# Mutating an antibody Fv against Xylophilus cellulose synthase

The target is cellulose synthase from Xylophilus: MEPAIVEYFAELQCSRQWKGFLRALSEEFAQQLPEAELRNLMHRLGTRFAQAEALPACRTLDELQLAMGRVWVAQDWGWVALQEVQGSLRIQHYCAPLFTALGTLATAWAPAFLEGVYQEWFRQSQAGGLQVRQVAGPDASGSIELRLEAA

The starting Fv, numbered sequentially along each chain: VH: QVQLVQSGAEVKKPGASVKVSCRASGYNFVNQEASWVRQAPGQGLEWMGWINLDDGETDYSQKLQGRVTMTTDTSTNTVYMELRTLQSDDTAVYYCARFFLVKRGPYYYTNKMVWGQGTTVTVSS VL: DVVMTQSPLSLPVTLGQPASISCRSSQSSSNDGAAFNLNWFQQGPGQSPRRLIYKLFLLQSGVPDRFSGSGSGTDFTLKISRVEAEDVGVYYCMQILRRSYTFGGGTKVEIK

The two are predicted to dock like this:
């Protein structure tokens, strides 16, 4: 296991004051709402997060990656790698704390939070007609792969 | 740093074939994909096709489908483009353009696009 | 098939002044994914092309920030905020649609 991953998980274990509350919130949401509505809710939460954490003007992919990374590292939410691929832009989010905080049943819907965050950040960067979609994960470390592509 | 070097100029007769190579050199990079683009004298750029360097999947322009083959040799970091049944209107400079991920850390890569110097292919009788 | 139409075909520019190149896709404006996959290239005299802009608005690393790309639907623009001598050459737009690349016809930029 990479040293950065080990250090990240160790810091997550120090956030005890919210863990029980978030677990209870997650379980109540899962009992009261269908999965599609939970994903919509998470997406809207992500949009709000990104609006509150607006990025500076960025002109290059490396600048975007660094700007996004600063937000994530500052909040102990892992880090991000952006890669140009044919037809889309790959967003690899490493070590998101989603299921460690919300419980494993949230893996089906909680990643939509990141869809909302990245979609709003790209909207701020003139990619407003596009969508961010989860394509893989989360894996055991909480890592999630997404794509920015046409709707 | 990554550099692309293409094979030298070629003169061919109509009906022959040409195979152009494009070798990548440098360190700390991961090959992603390559495209070939040609430019006839005094003309614009024309895309010929694309090859995925991981699995060898290809896609060719409709105009050249059936006449072009792109291959890769991972042991030498070389991409090849072969154009068959040459005509005089295939006279052009042929460029390779390759995408790389350059490793900057354990989970951190920089995206790069690099062009070769071009290979002049002349088709004349 | 997609056709990319650039205008103007020739653009005389004055050093230090802004310049603008237009590109229009024959593809329907209802495909925002095609707009996202718009690229801009420059080819200096006797040189290989180099990419300036990709994914509609992203600046290739190492390209000066006086270049910017924008557009939506089928209409796209490359802007140079202040023209410099090294900006001469032929500029091409290129759209990727369904794994097919289509270049525009080019715009020759030259100093007045």

All structures and binding changes here are computed predictions rather than measurements.

## 1. Heavy-chain N111→K

Engineered into the starting Fv, our first reference, heavy-chain N111→K is predicted to loosen binding greatly. This CDR-H3 asparagine lies against target L61 and Q83 and hydrogen-bonds to the backbone of L82 and E84. The lysine design yields no reliable pose, so we can only infer that a long, charged side chain cannot replace the compact amide. We keep asparagine.

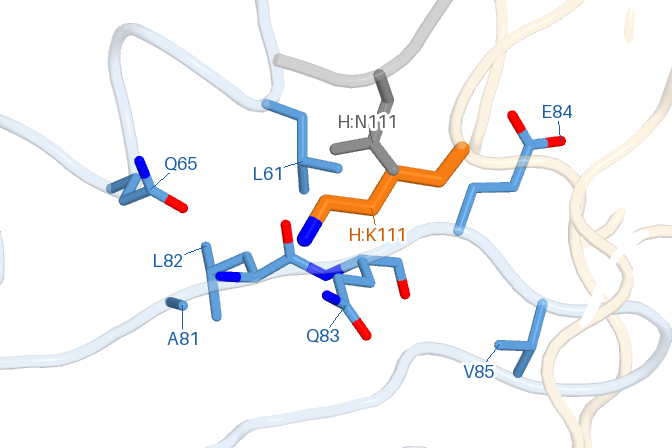
Heavy-chain N111→K, overlaid on the earlier pose, with the old side chain gray, the new one orange, and target residues including L61, L82 and E84 blue. The close-ups each come from a single predicted structure, whose polar contacts are dashed; the text goes by what most predictions agree on, which may be fewer bonds.

## 2. Light-chain Y54→F

Relative to the reference, light-chain Y54→F greatly strengthens the predicted association. The framework tyrosine rests against target E84; phenylalanine keeps that contact and also reaches target L61. Shedding the hydroxyl probably lets the ring settle beside the leucine without burying a polar group. This design becomes the reference.

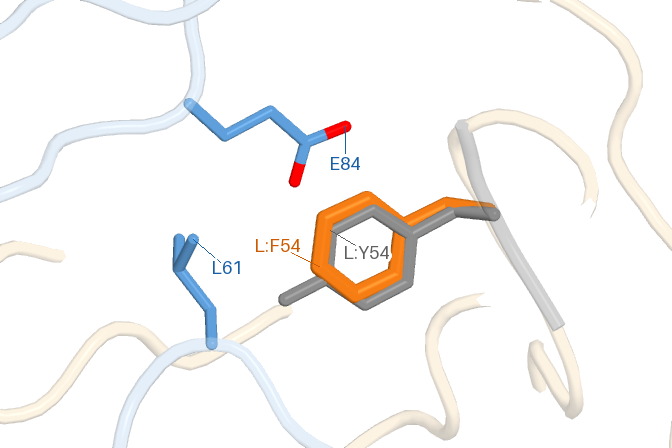
Light-chain Y54→F beside target L61 and E84.

## 3. Heavy-chain N111→A

With heavy-chain N111→A, predicted binding comes out much weaker than for the reference. Alanine touches target E84 but gives up L61 and the hydrogen bonds to the L82 and E84 backbone. A new bond from heavy-chain T110 to target D62 does not compensate. Since a small residue also fails, the amide itself seems to matter, and it stays.

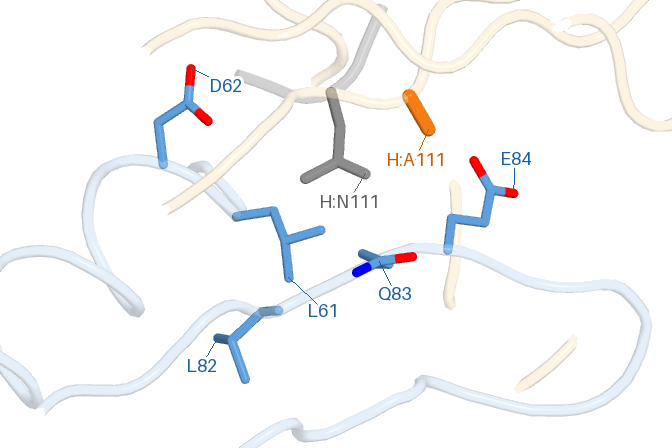
Heavy-chain N111→A near target L61, L82 and E84.

## 4. Heavy-chain N111→E

Here we model heavy-chain N111→E, and it appears to impair binding severely. Unlike asparagine, a carboxylate cannot donate hydrogen bonds to the target backbone, and this one sits near the like charge of target E84. Repulsion probably compounds the lost bonds. The reference stands.

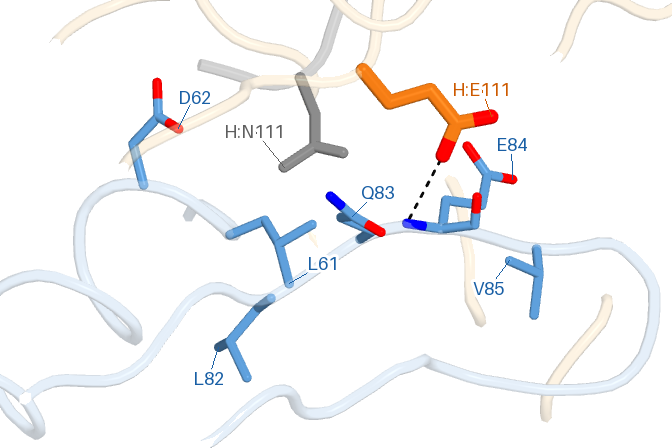
Heavy-chain N111→E near target D62, L82 and E84.

## 5. Heavy-chain Y109→N

Built into the reference, heavy-chain Y109→N is expected to loosen binding. This CDR-H3 position keeps its backbone hydrogen bond to target Q65, but the ring's contact with target A81 disappears. Asparagine is presumably too short and polar to cover that surface, so we retain tyrosine.

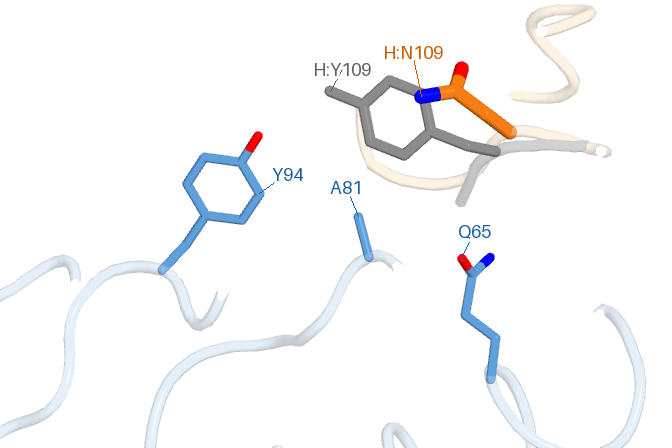
Heavy-chain Y109→N with target Q65, A81 and Y94.

## 6. Light-chain F54→S

Compared with the reference, light-chain F54→S weakens the computed association. Serine gains a hydrogen bond to target E84 but sacrifices the ring's packing against L61 and E84. Both serine and tyrosine miss the leucine, suggesting that this nonpolar contact is what favors phenylalanine, which stays.

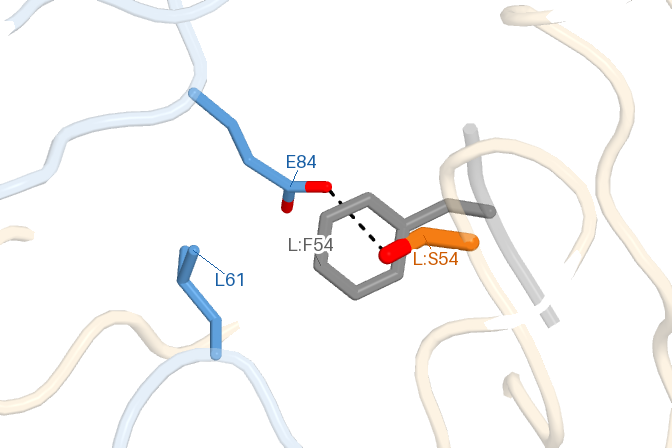
Light-chain F54→S beside target L61 and E84.

## 7. Heavy-chain E33→K and P106→L

With heavy-chain E33→K and P106→L, predicted binding is about equal to the reference. In CDR-H1, glutamate grazes target V85 and Q86, and lysine only Q86. In CDR-H3, proline brushes target W79, while leucine finds no lasting partner. Both positions look peripheral, and neither mutation is kept.

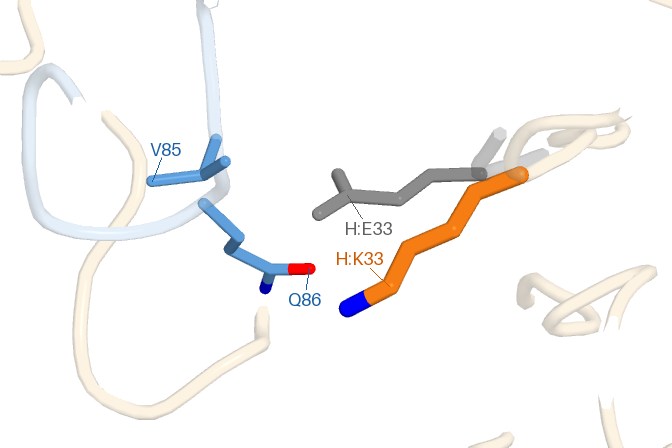
Heavy-chain E33→K near target V85 and Q86.

## 8. Heavy-chain F99→S and light-chain L58→F

This design pairs heavy-chain F99→S with light-chain L58→F, and it appears to enhance modeled binding. The CDR-H3 serine gives up phenylalanine's contact with target E84. In CDR-L2, where leucine met only target T60, the new ring spans T60, L61 and L64. Broader hydrophobic coverage is a plausible explanation, but neither mutation is tested alone, so neither can take the credit. Both enter the reference.

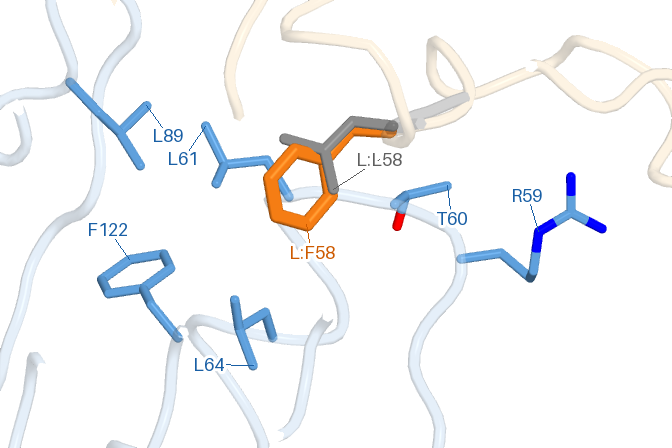
Light-chain L58→F among target residues including T60, L61 and L64.

## 9. Heavy-chain Y107→W and Y108→I

Introduced together, heavy-chain Y107→W and Y108→I are predicted to preserve binding. In CDR-H3, tryptophan keeps tyrosine's contacts with target V73 and W79 and adds L66, G69 and R70, while isoleucine maintains its position's contact with L66. Heavy-chain T110 meanwhile loses its packing against target D62. The wider footprint brings no net gain, and both tyrosines stay.

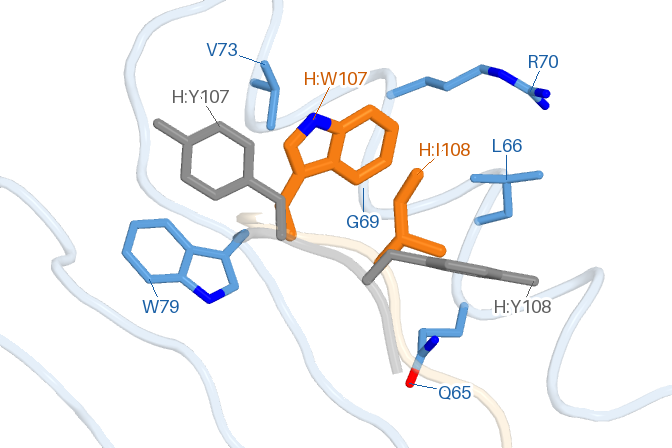
Heavy-chain Y107→W and Y108→I with target L66, G69, R70, V73 and W79.

## 10. Heavy-chain N111→A

Relative to the current reference, heavy-chain N111→A sharply weakens the predicted association. The asparagine now bonds to target D62 through both backbone and side chain, and still to the backbone of target L82. Alanine merely skims D62. Although its partners have shifted, the amide still seems to anchor the loop, and we keep it.

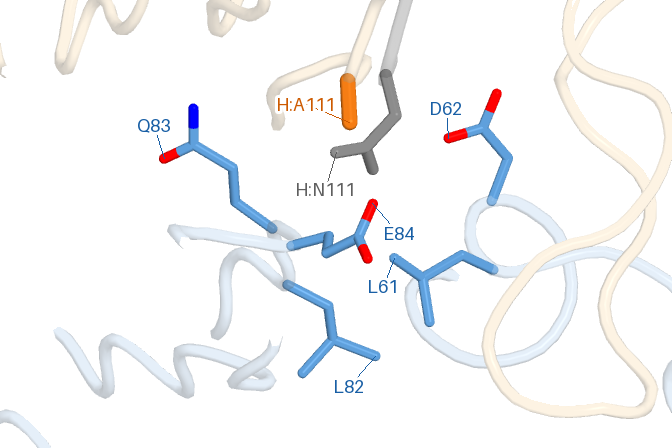
Heavy-chain N111→A near target L61, D62 and L82.

## 11. Heavy-chain N111→P

With heavy-chain N111→P, computed binding comes out far weaker than for the reference. Proline leans on target L61, but it has neither a side-chain amide nor a backbone NH, and the bonds to target D62 and L82 vanish. Light-chain S61 also loses its bond to D62. Packing apparently cannot replace this polar network, so the mutation is dropped.

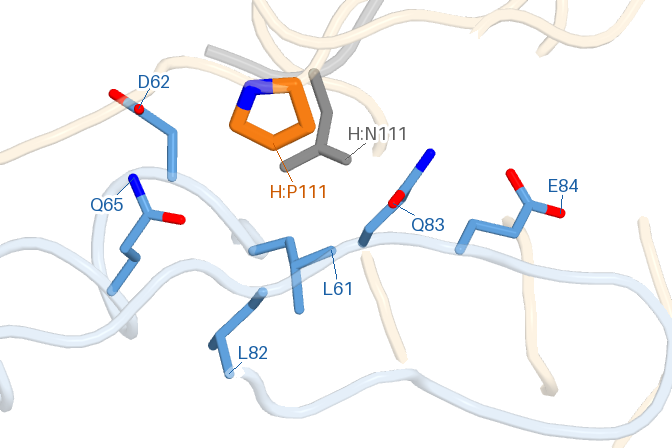
Heavy-chain N111→P near target L61, D62 and L82.

## 12. Light-chain D32→N

Modeled next is light-chain D32→N, which appears to leave binding unaffected. The CDR-L1 aspartate has no persistent target contact, and asparagine only brushes target A150. The charge probably matters little at this rim, and the reference is unchanged.

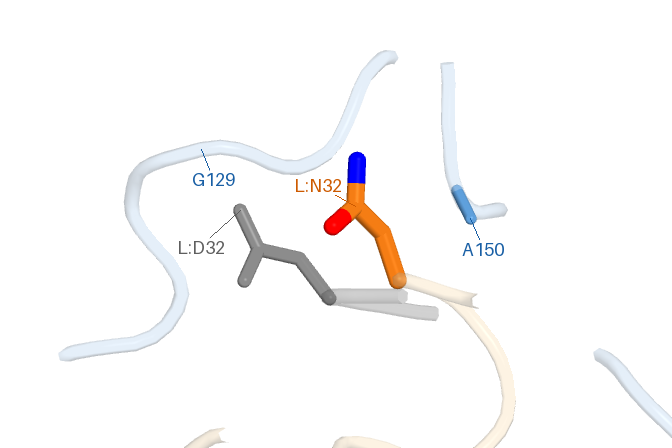
Light-chain D32→N near target G129 and A150.

## 13. Light-chain L59→T

Placed in the reference, light-chain L59→T is expected to preserve binding. Either CDR-L2 residue lies against target R59 and pairs with it backbone to backbone. Threonine adds a side-chain hydrogen bond there, which may simply replace a bond to water. We keep leucine.

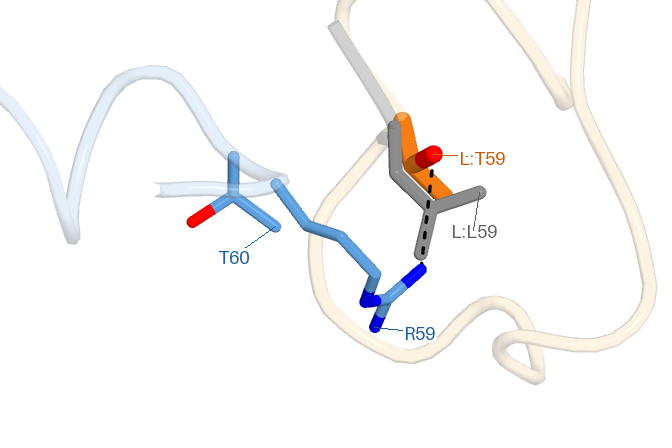
Light-chain L59→T beside target R59 and T60.

## 14. Light-chain D32→R and S61→N

Against the reference, light-chain D32→R and S61→N leave the predicted association essentially unaltered. Arginine reaches the target where aspartate did not, bonding to the G128 backbone and lying along G129. In CDR-L2, asparagine reproduces serine's bond to target D62. The added contacts do not explain the flat result, and neither mutation is carried forward.

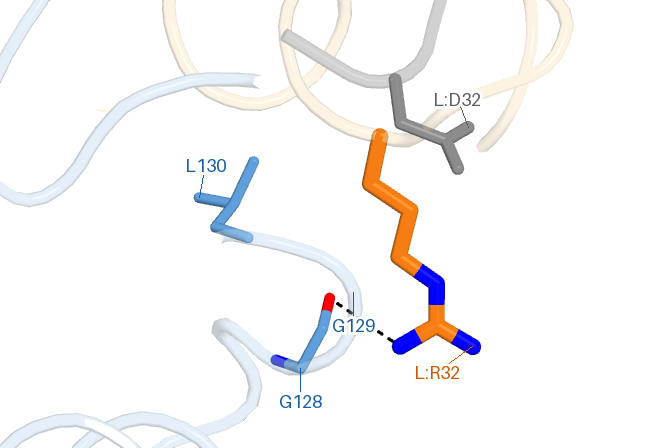
Light-chain D32→R with target G128, G129 and L130.

## 15. Light-chain K55→N

With light-chain K55→N, predicted binding comes out stronger than for the reference. The CDR-L2 lysine rests on target S88 and bonds to its backbone; asparagine bonds to the G87 backbone instead. Light-chain I96 also gains contact with target Q86 and G87, so the shorter, neutral side chain may let this turn nestle closer to CDR-L3. This design becomes the reference.

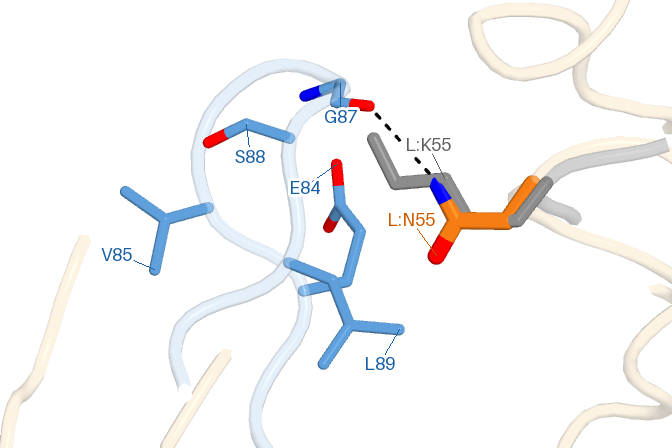
Light-chain K55→N near target V85, G87 and S88.

## 16. Heavy-chain T110→S

The mutation modeled here is heavy-chain T110→S, and binding appears unaffected. Both CDR-H3 residues make only glancing contact with target D62, so threonine's methyl group seems dispensable. The reference stands.

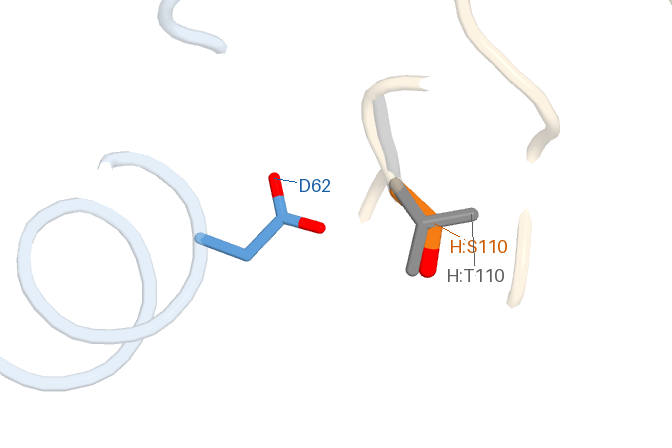
Heavy-chain T110→S beside target D62.

## 17. Heavy-chain V30→Q and Y107→I

Engineered into the reference, heavy-chain V30→Q and Y107→I loosen predicted binding. In CDR-H1, glutamine loses valine's faint contact with target Q83. In CDR-H3, isoleucine keeps target W79 but misses V73, which tyrosine and tryptophan both reach. Losing the ring may be responsible, though this design cannot separate the two mutations. Neither is kept.

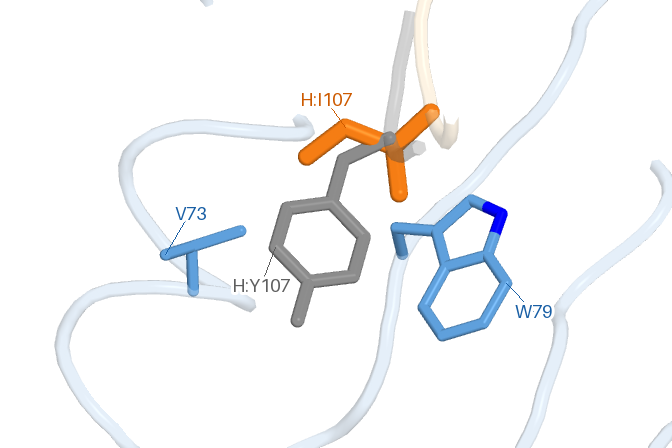
Heavy-chain Y107→I with target V73 and W79.

## The final design and what the target wants

The best design is number 15, which carries heavy-chain F99→S and light-chain Y54→F, K55→N and L58→F. It is predicted to bind far better than the starting Fv, with a confidently modeled interface.

Its sequence: VH: QVQLVQSGAEVKKPGASVKVSCRASGYNFVNQEASWVRQAPGQGLEWMGWINLDDGETDYSQKLQGRVTMTTDTSTNTVYMELRTLQSDDTAVYYCARSFLVKRGPYYYTNKMVWGQGTTVTVSS VL: DVVMTQSPLSLPVTLGQPASISCRSSQSSSNDGAAFNLNWFQQGPGQSPRRLIFNLFFLQSGVPDRFSGSGSGTDFTLKISRVEAEDVGVYYCMQILRRSYTFGGGTKVEIK

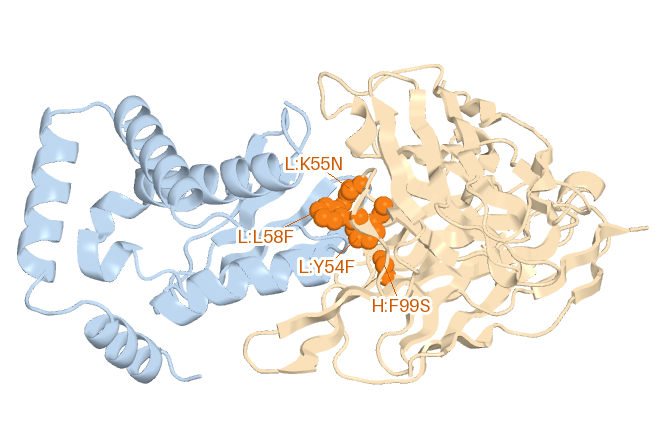
The final complex, with the target pale blue, the binder pale orange and the side chains that differ from the start as orange spheres.

Above all, the predictions favor asparagine at heavy-chain 111, hydrogen-bonded to target D62 and the L82 backbone. Around it they favor aromatic cover: light-chain F54 against target L61 and E84, and heavy-chain Y109 over target A81 and Y94. Rings also seem to suit light-chain 58, by target L61 and L64, and heavy-chain 107, across target V73 and W79, though that evidence comes from paired mutations. At the target's Q86–G87 turn, they prefer a short amide to lysine at light-chain 55.

The predictions argue against lysine, glutamate, alanine or proline at heavy-chain 111, tyrosine or serine at light-chain 54, and asparagine at heavy-chain 109. Extra contacts from light-chain 32 or 59 are tolerated but bring no predicted gain.